Substitutions in a helical minibinder against a Phycicoccus cupin

The binder covers a largely nonpolar patch on a cupin from Phycicoccus sp. Soil803, where beta strands present valine, leucine and isoleucine side chains, bordered by loops and the N-terminal segment. The binder has 72 residues and lays two helices across this surface.

Target sequence: MHRDLEVGEPVALTPLPVSTVQQGSPEAGSRKLAALGVAEVGLWEMTPGAATDVEVDEVFVVLRGDATVAFDDGESIELGPGSVVRLRAGDRTVWTVRETLRKIYIS

Starting binder sequence: DLIKQLRAVIKGLKILKEVAEEMAEYYENAKANGDISDEKADEALENLEEIIEIIEEEIEAYKEELEAELAQ

Here is the predicted structure of the unmutated complex.
């Protein structure tokens, strides 16, 4: 267990919009860590379930969890601690989370 | 294996830091070339410096946890 790795407070979670949910009752949320400008770094979490999203330009590193992100072109990526992924604006995705996913991102 | 996971996270965070550094280089070059105003470039660079510091803090935190785990 990571002591002090919850450097900030936990990310506040709310139910994902019903129109995006494919499985379960996932909750998600984000918290910005760095100030505005041209880039943002933050934390994002999603609890178990499956939901769709439309992405923005982003690079993220998974800190914790177990999930699959699938793209409209049929590609999918298995996610676990240390996974590094680049998302491009407009990517249509499905996130299937099996253990609560926590990622740190730049977008 | 927790040690393997900690090493993977540290490696990923170092990659994320490199991304932030590449973004900063872009804005330095755009400023030098006159592609954006000095004010916009300086604001972006200040923002990216803060982002890099946050990522560095996360790397150090995971290194400390890795060291603690290895000492067991």
């Amino acid at each position: 267990m990571h002591r002090d790795l919850e450097v900030g407070e936990p990310v506040a979670l709310t139910p994902l919009p019903v129109s995006t949910v494919q499985q379960g009752s996932p909750e998600a949320g984000s918290r910005k860590l760095a100030a505005l400008g041209v880039a943002e770094v933050g934390l994002w979490e999603m609890t178990p379930g499956a939901a769709t999203d439309v992405e923005v330009d982003e690079v993220f590193v998974v800190l914790r969890g177990d999930a699959t992100v699938a793209f409209d072109d049929g590609e999918s990526i298995e996610l676990g601690p240390g996974s590094v992924v680049r998302l491009r604006a407009g990517d249509r995705t499905v996130w299937t989370v099996r253990e609560t996913l926590r990622k740190i991102y730049i977008s | 294996d927790l040690i393997k996971q900690l090493r993977a996270v540290i490696k990923g965070l170092k990659i994320l830091k490199e991304v932030a550094e590449e973004m900063a280089e872009y804005y330095e070059n755009a400023k030098a070339n006159g592609d954006i105003s000095d004010e916009k470039a300086d604001e972006a660079l200040e923002n990216l410096e803060e982002i890099i510091e946050i990522i560095e803090e996360e790397i150090e935190a995971y290194k400390e946890e890795l060291e603690a785990e290895l000492a067991q």

All structures and outcomes here are computed rather than measured, with the effect of each change inferred from how a model rates the predicted interface. Each design is compared with the parent sequence, meaning the best one found up to that point.

The first design combines V9I, L13D, E58K and A61F, and comes out far behind in the prediction. In the parent, binder Val9 rests on target Pro81, binder Leu13 and Glu58 both graze target Ile104, and binder Ala61 has no consistent partner. The variant cannot be placed reliably. Asp13 would bring a charge next to target Val61, Leu63 and Ile104, which offer nothing to replace its bound water, but any of the four substitutions could contribute.

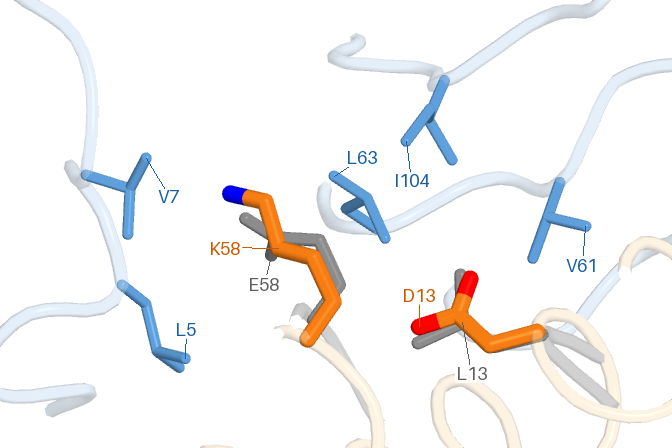
E58K and L13D laid onto the parent's pose, with old side chains gray, new ones orange, and target Leu5, Val7, Val61, Leu63 and Ile104 blue. In every panel, a dashed line is a polar contact in that particular model; some don't hold up in repeat predictions, and the text doesn't count them.

L13Y alone is expected to reduce affinity greatly. Binder Leu13, in the first helix, only brushes target Val61, Leu63 and Ile104, yet with tyrosine there the model finds no dependable binding position. The space probably suits a moderate aliphatic side chain better than a rigid ring with a polar tip.

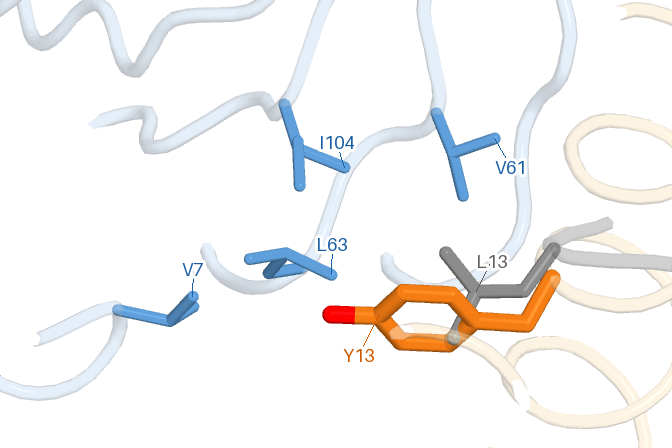
L13Y beside target Val7, Val61, Leu63 and Ile104.

M23L gives a large predicted loss. Binder Met23 lightly touches target Ala39 and Ile106, and the leucine variant has no well-defined complex. Leucine is similarly hydrophobic but shorter and branched, so methionine's reach and flexibility may matter, either at the interface or between the binder's helices.

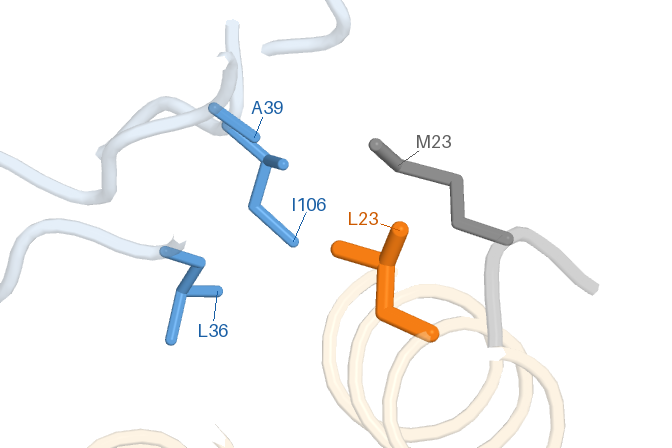
M23L with target Leu36, Ala39 and Ile106.

The design with A44L, I51V, I54E and E65L is a much poorer predicted binder. All four lie in the second helix. In the parent, binder Ala44 meets target Val38, binder Ile51 sits against target Ala39, Glu40, Val41 and Ile106, and binder Ile54 covers target Leu33 and Ala34, while binder Glu65 skims the target's N-terminus. The variant's placement is uncertain. Shortening one isoleucine and replacing the other with a charge plausibly weakens the hydrophobic face, though the effects are not separated.

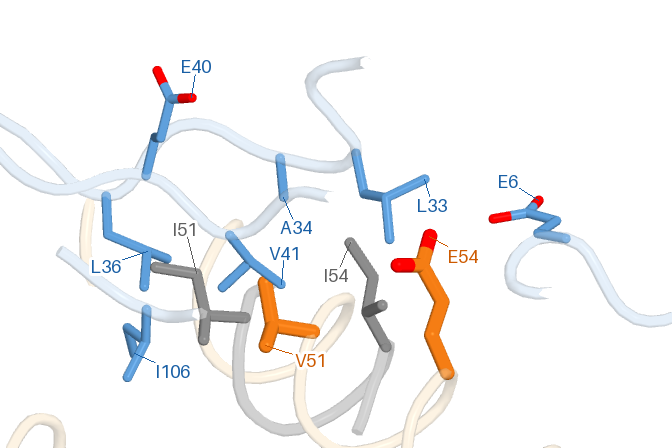
I51V and I54E among target Leu33, Ala34, Glu40, Val41 and Ile106.

Y27F is computed to be strongly unfavorable. Binder Tyr27, late in the first helix, leans on target Val38, and removing just its hydroxyl leaves the model unsure where the binder sits. Phenylalanine could offer the same ring to a valine, so that contact does not explain the result.

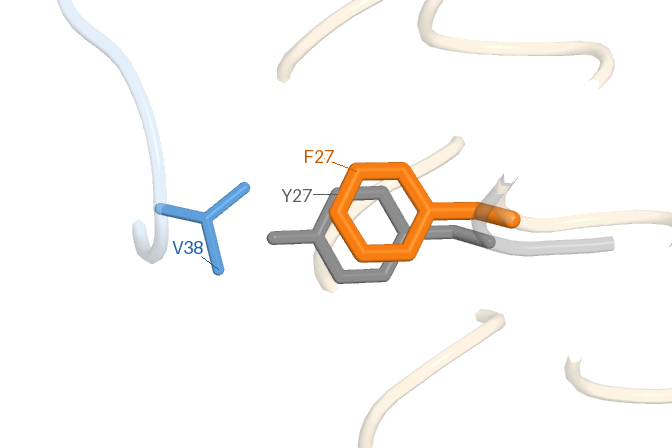
Y27F next to target Val38.

L48Y is expected to enhance affinity greatly. Binder Leu48, in the second helix, scarcely reaches target Ala39, whereas Tyr48 lies against both Val38 and Ala39 of that target loop. Nearby, binder Asn47 gains target Gly37 and binder Ile54 gains target Val41, while binder Ile51 loses target Glu40. The longer aromatic side chain appears to span a gap that leucine leaves open. This design becomes the parent sequence.

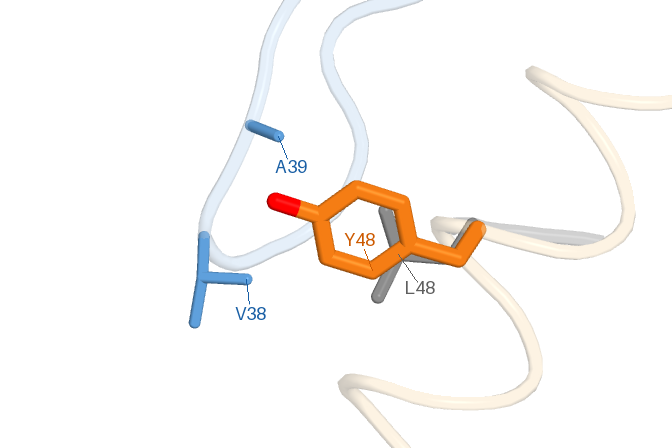
L48Y with target Val38 and Ala39.

On this new parent, I51A comes out far behind in the prediction. Binder Ile51 fits among target Ala39, Val41 and Ile106, and with alanine no convincing complex emerges. A lone methyl group would leave a cavity between these nonpolar residues, which suggests that the isoleucine is an anchor for the second helix.

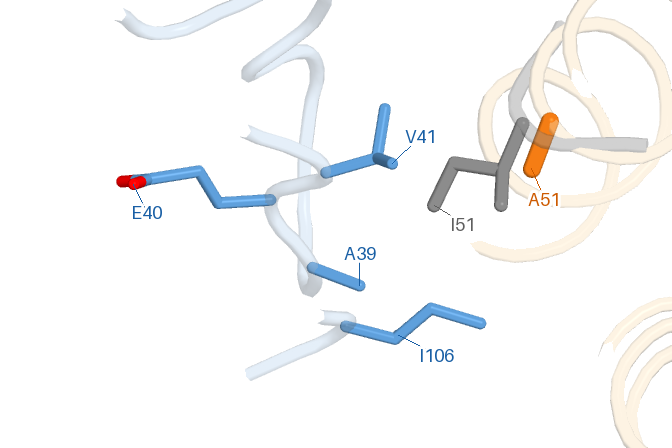
I51A laid onto the parent's pose, with target Ala39, Glu40, Val41 and Ile106.

E53M brings a predicted gain. Binder Glu53 has only a glancing contact with target Met1, Met53 has no regular target partner, and a contact between binder Ala61 and target Val7 disappears. The contacts do not account for the improvement. One possibility is that removing a charge eases repulsion along this glutamate-rich helix. E53M joins L48Y in the parent sequence.

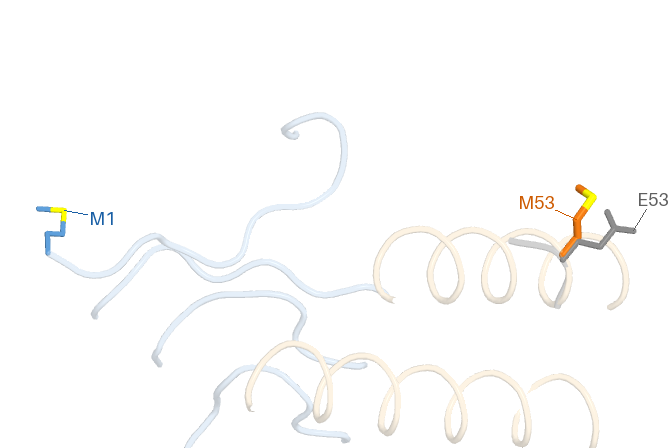
E53M and target Met1.

E50V makes a much poorer predicted binder. Binder Glu50 lies against target Ala34, while Val50 meets target Leu36 instead. Binder Val19 and Asn47 pick up target Val59 and Leu36, respectively, but binder Leu16 loses target Ile104, and binder Tyr27 and Ala44 both leave target Val38. Valine is short, beta-branched and less suited to a helix, and may unsettle the fit despite having nonpolar neighbors.

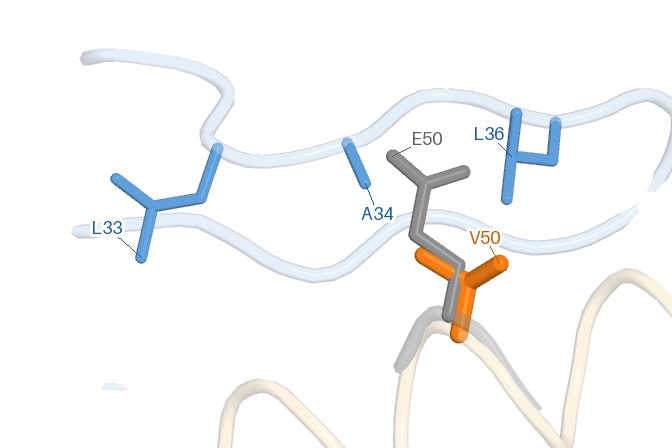
E50V near target Leu33, Ala34 and Leu36.

Together, Q5V, Y27M, E43R and A61S produce a large predicted loss. In the parent, binder Gln5 contacts target Pro81, binder Tyr27 contacts target Val38, binder Glu43 grazes target Gly37, and binder Ala61 makes no lasting contact. The variant is too uncertainly placed to read new contacts. Losing Tyr27 is a reasonable suspect given Y27F, but this design does not isolate it.

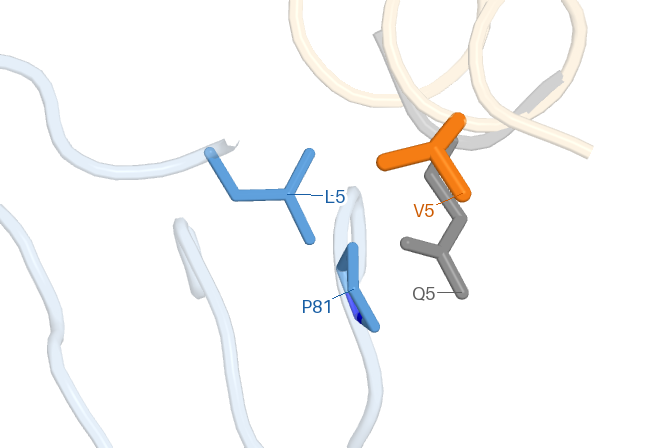
Q5V with target Leu5 and Pro81.

L2F is computed to be highly unfavorable. Neither leucine nor phenylalanine at the start of the first helix keeps hold of the target, and the one contact lost is between binder Ile54 and target Val41. An indirect effect on how the helices sit together is conceivable, but the cause is unclear.

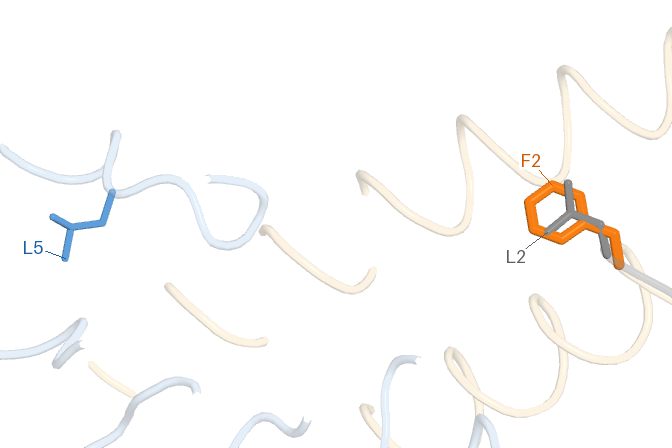
L2F shown with target Leu5.

The combination of Q5D, N47A, E58T and A61Y comes out ahead in the prediction. Binder Asp5 keeps the contact that glutamine makes with target Pro81. Binder Ala47 gives up asparagine's hydrogen bonds to the backbone of target Val38 and Ala39 and settles against target Leu36. Binder Thr58, like the glutamate it replaces, is only marginally in contact, but carries no charge near target Ile104. Binder Tyr61 reaches target Val7 and Gly8, where the parent's alanine has no stable contact.

Elsewhere, binder Val19 gains target Val59 and binder Glu50 gains target Leu36, while binder Tyr27, Ala44 and Tyr48 all lose target Val38. New packing on the target's N-terminal segment and Leu36 may outweigh the losses, although no single substitution can be credited. All four pass into the parent sequence.

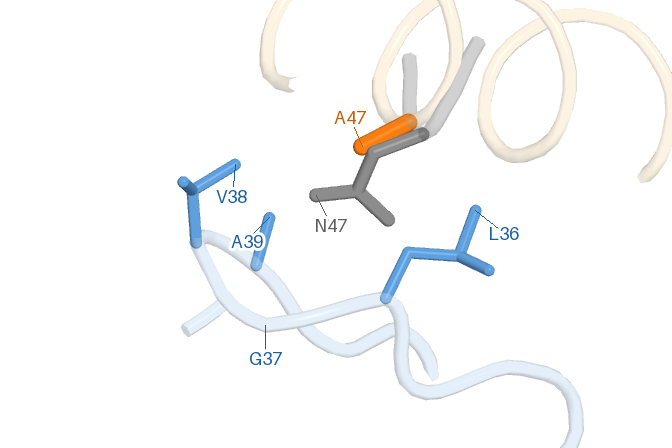
N47A beside target Leu36, Gly37, Val38 and Ala39.

A47S leaves predicted affinity essentially unchanged. Binder Ser47 retains alanine's contact with target Leu36 and adds a hydrogen bond to its backbone, while binder Ala44 and Ile51 regain target Val38 and Glu40, respectively. The new bond may only repay the cost of taking the hydroxyl out of water. The parent keeps alanine.

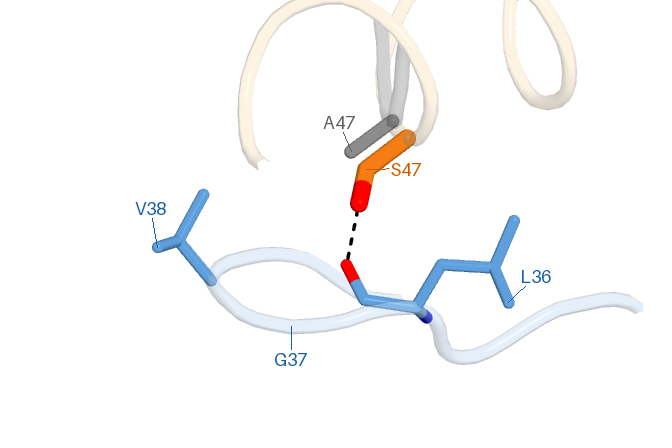
A47S with target Leu36, Gly37 and Val38.

V9L, L16F, E57Y and E64F together are expected to reduce affinity sharply. Binder Phe16 keeps leucine's contacts with target Val59, Val61 and Ile106 and adds target Phe60, Ile104 and Tyr105. Binder Leu9 holds target Leu63 but drops Pro81, binder position 57 trades target Arg3 for Leu5, and binder position 64 stays off the interface. Meanwhile, binder Ile51, Ile54 and Tyr61 lose target Ala39, Leu33 and Val7, respectively. The added bulk may prop the second helix away from the strands, so richer contact at one position need not improve the whole fit.

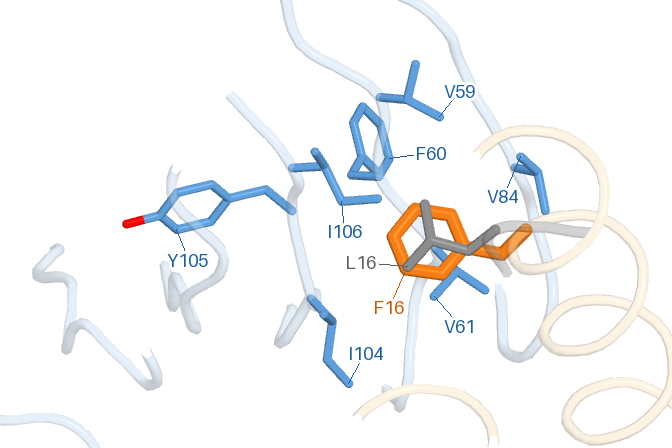
L16F among target Val59, Phe60, Val61, Ile104, Tyr105 and Ile106.

I54V is computed to be about neutral. Binder Val54 touches target Leu33 and Val41 as isoleucine does, and binder Ile51 and Ile55 gain target Glu40 and Ile106, respectively. A slightly smaller branched hydrophobe seems sufficient here. The parent sequence retains isoleucine.

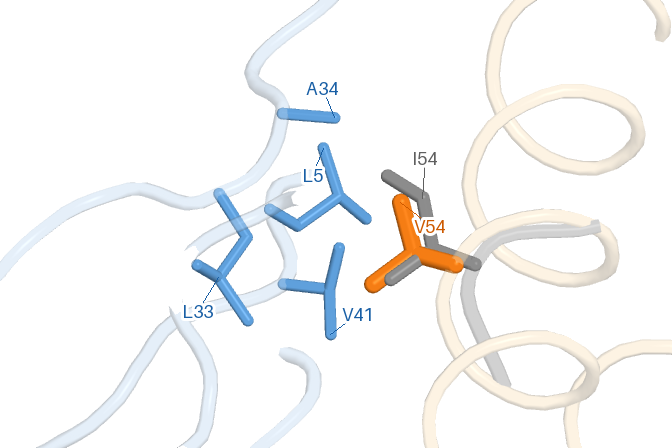
I54V near target Leu5, Leu33, Ala34 and Val41.

With D5I, G12V, V19M and Y62M, the design falls far behind in the prediction. In the parent, binder Asp5, Val19 and Tyr62 rest on target Pro81, Val59 and Leu63, respectively, and binder Gly12 just skirts target Val61, Gly82 and Val84. The variant yields no trustworthy arrangement. Valine may crowd a spot where glycine lets the helix approach closely, though three established contacts are altered at the same time.

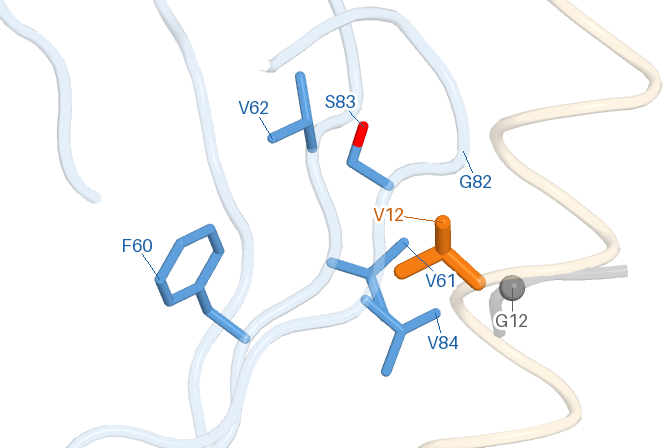
G12V laid onto the parent's pose, with target Val61, Gly82, Ser83 and Val84.

A8M, G12K, E46H and E64D amount to a large predicted loss. Binder Met8, like alanine, hardly engages target Pro81 and Gly82, binder His46 newly brushes target Leu36, and binder Asp64 remains clear of the target. Binder Lys12 presses on target Val61, Gly82 and Val84, which glycine only skirts. The binder shifts, and its Ile15 and Val19 lose target Val84 and Val59. This again suggests little room at position 12, although neither replacement of the glycine is tested alone.

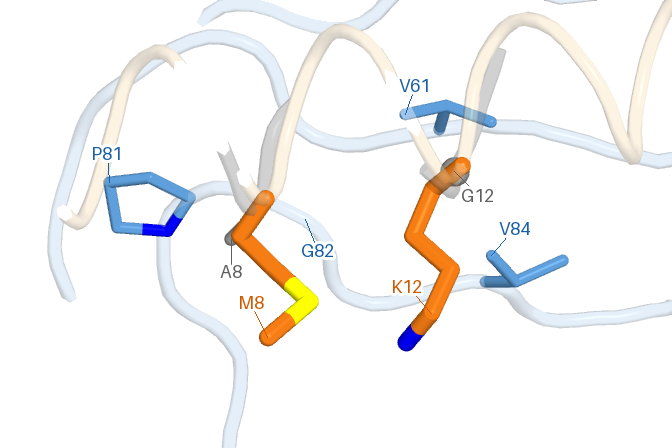
G12K and A8M with target Val61, Pro81, Gly82 and Val84.

The best design overall carries Q5D, N47A, L48Y, E53M, E58T and A61Y. It is a far better predicted binder than the starting sequence, and its interface is modelled with confidence.

Final binder sequence: DLIKDLRAVIKGLKILKEVAEEMAEYYENAKANGDISDEKADEALEAYEEIIMIIEETIEYYKEELEAELAQ

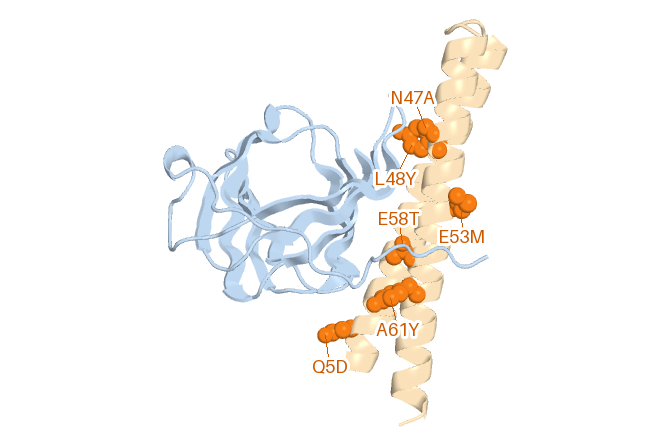
The whole final complex, with the target pale blue, the binder pale orange, and side chains that differ from the start as orange spheres.

Against this target, the predictions favor a closely fitted aliphatic center with aromatic residues at its margins. On the first helix, binder Leu16 covers target Val59, Val61 and Ile106, supported by binder Val9, Ile15 and Val19. On the second, binder Ile51 supplies the bulk against target Ala39, Val41 and Ile106, and either isoleucine or valine at position 54 serves target Leu33 and Val41. Binder Tyr48, beside target Ala39, gives the clearest single predicted gain. At the other end, binder Tyr61 meets target Val7 and Gly8 and binder Tyr62 meets target Leu63, though neither tyrosine is tested alone. Binder position 47 accepts alanine or serine against target Leu36, and methionine is preferred to glutamate at position 53 without any direct contact to explain it.

The predictions disfavor cutting binder Ile51 back to alanine, putting tyrosine at position 13 or replacing Glu50 with valine. They also favor keeping binder Leu2, Met23 and Tyr27, where even modest changes are costly despite sparse target contact. More tentatively, since the evidence comes from combined substitutions, they argue against a charge at binder positions 13 and 54, a bulky replacement for Gly12, and an aromatic ring in place of Leu16.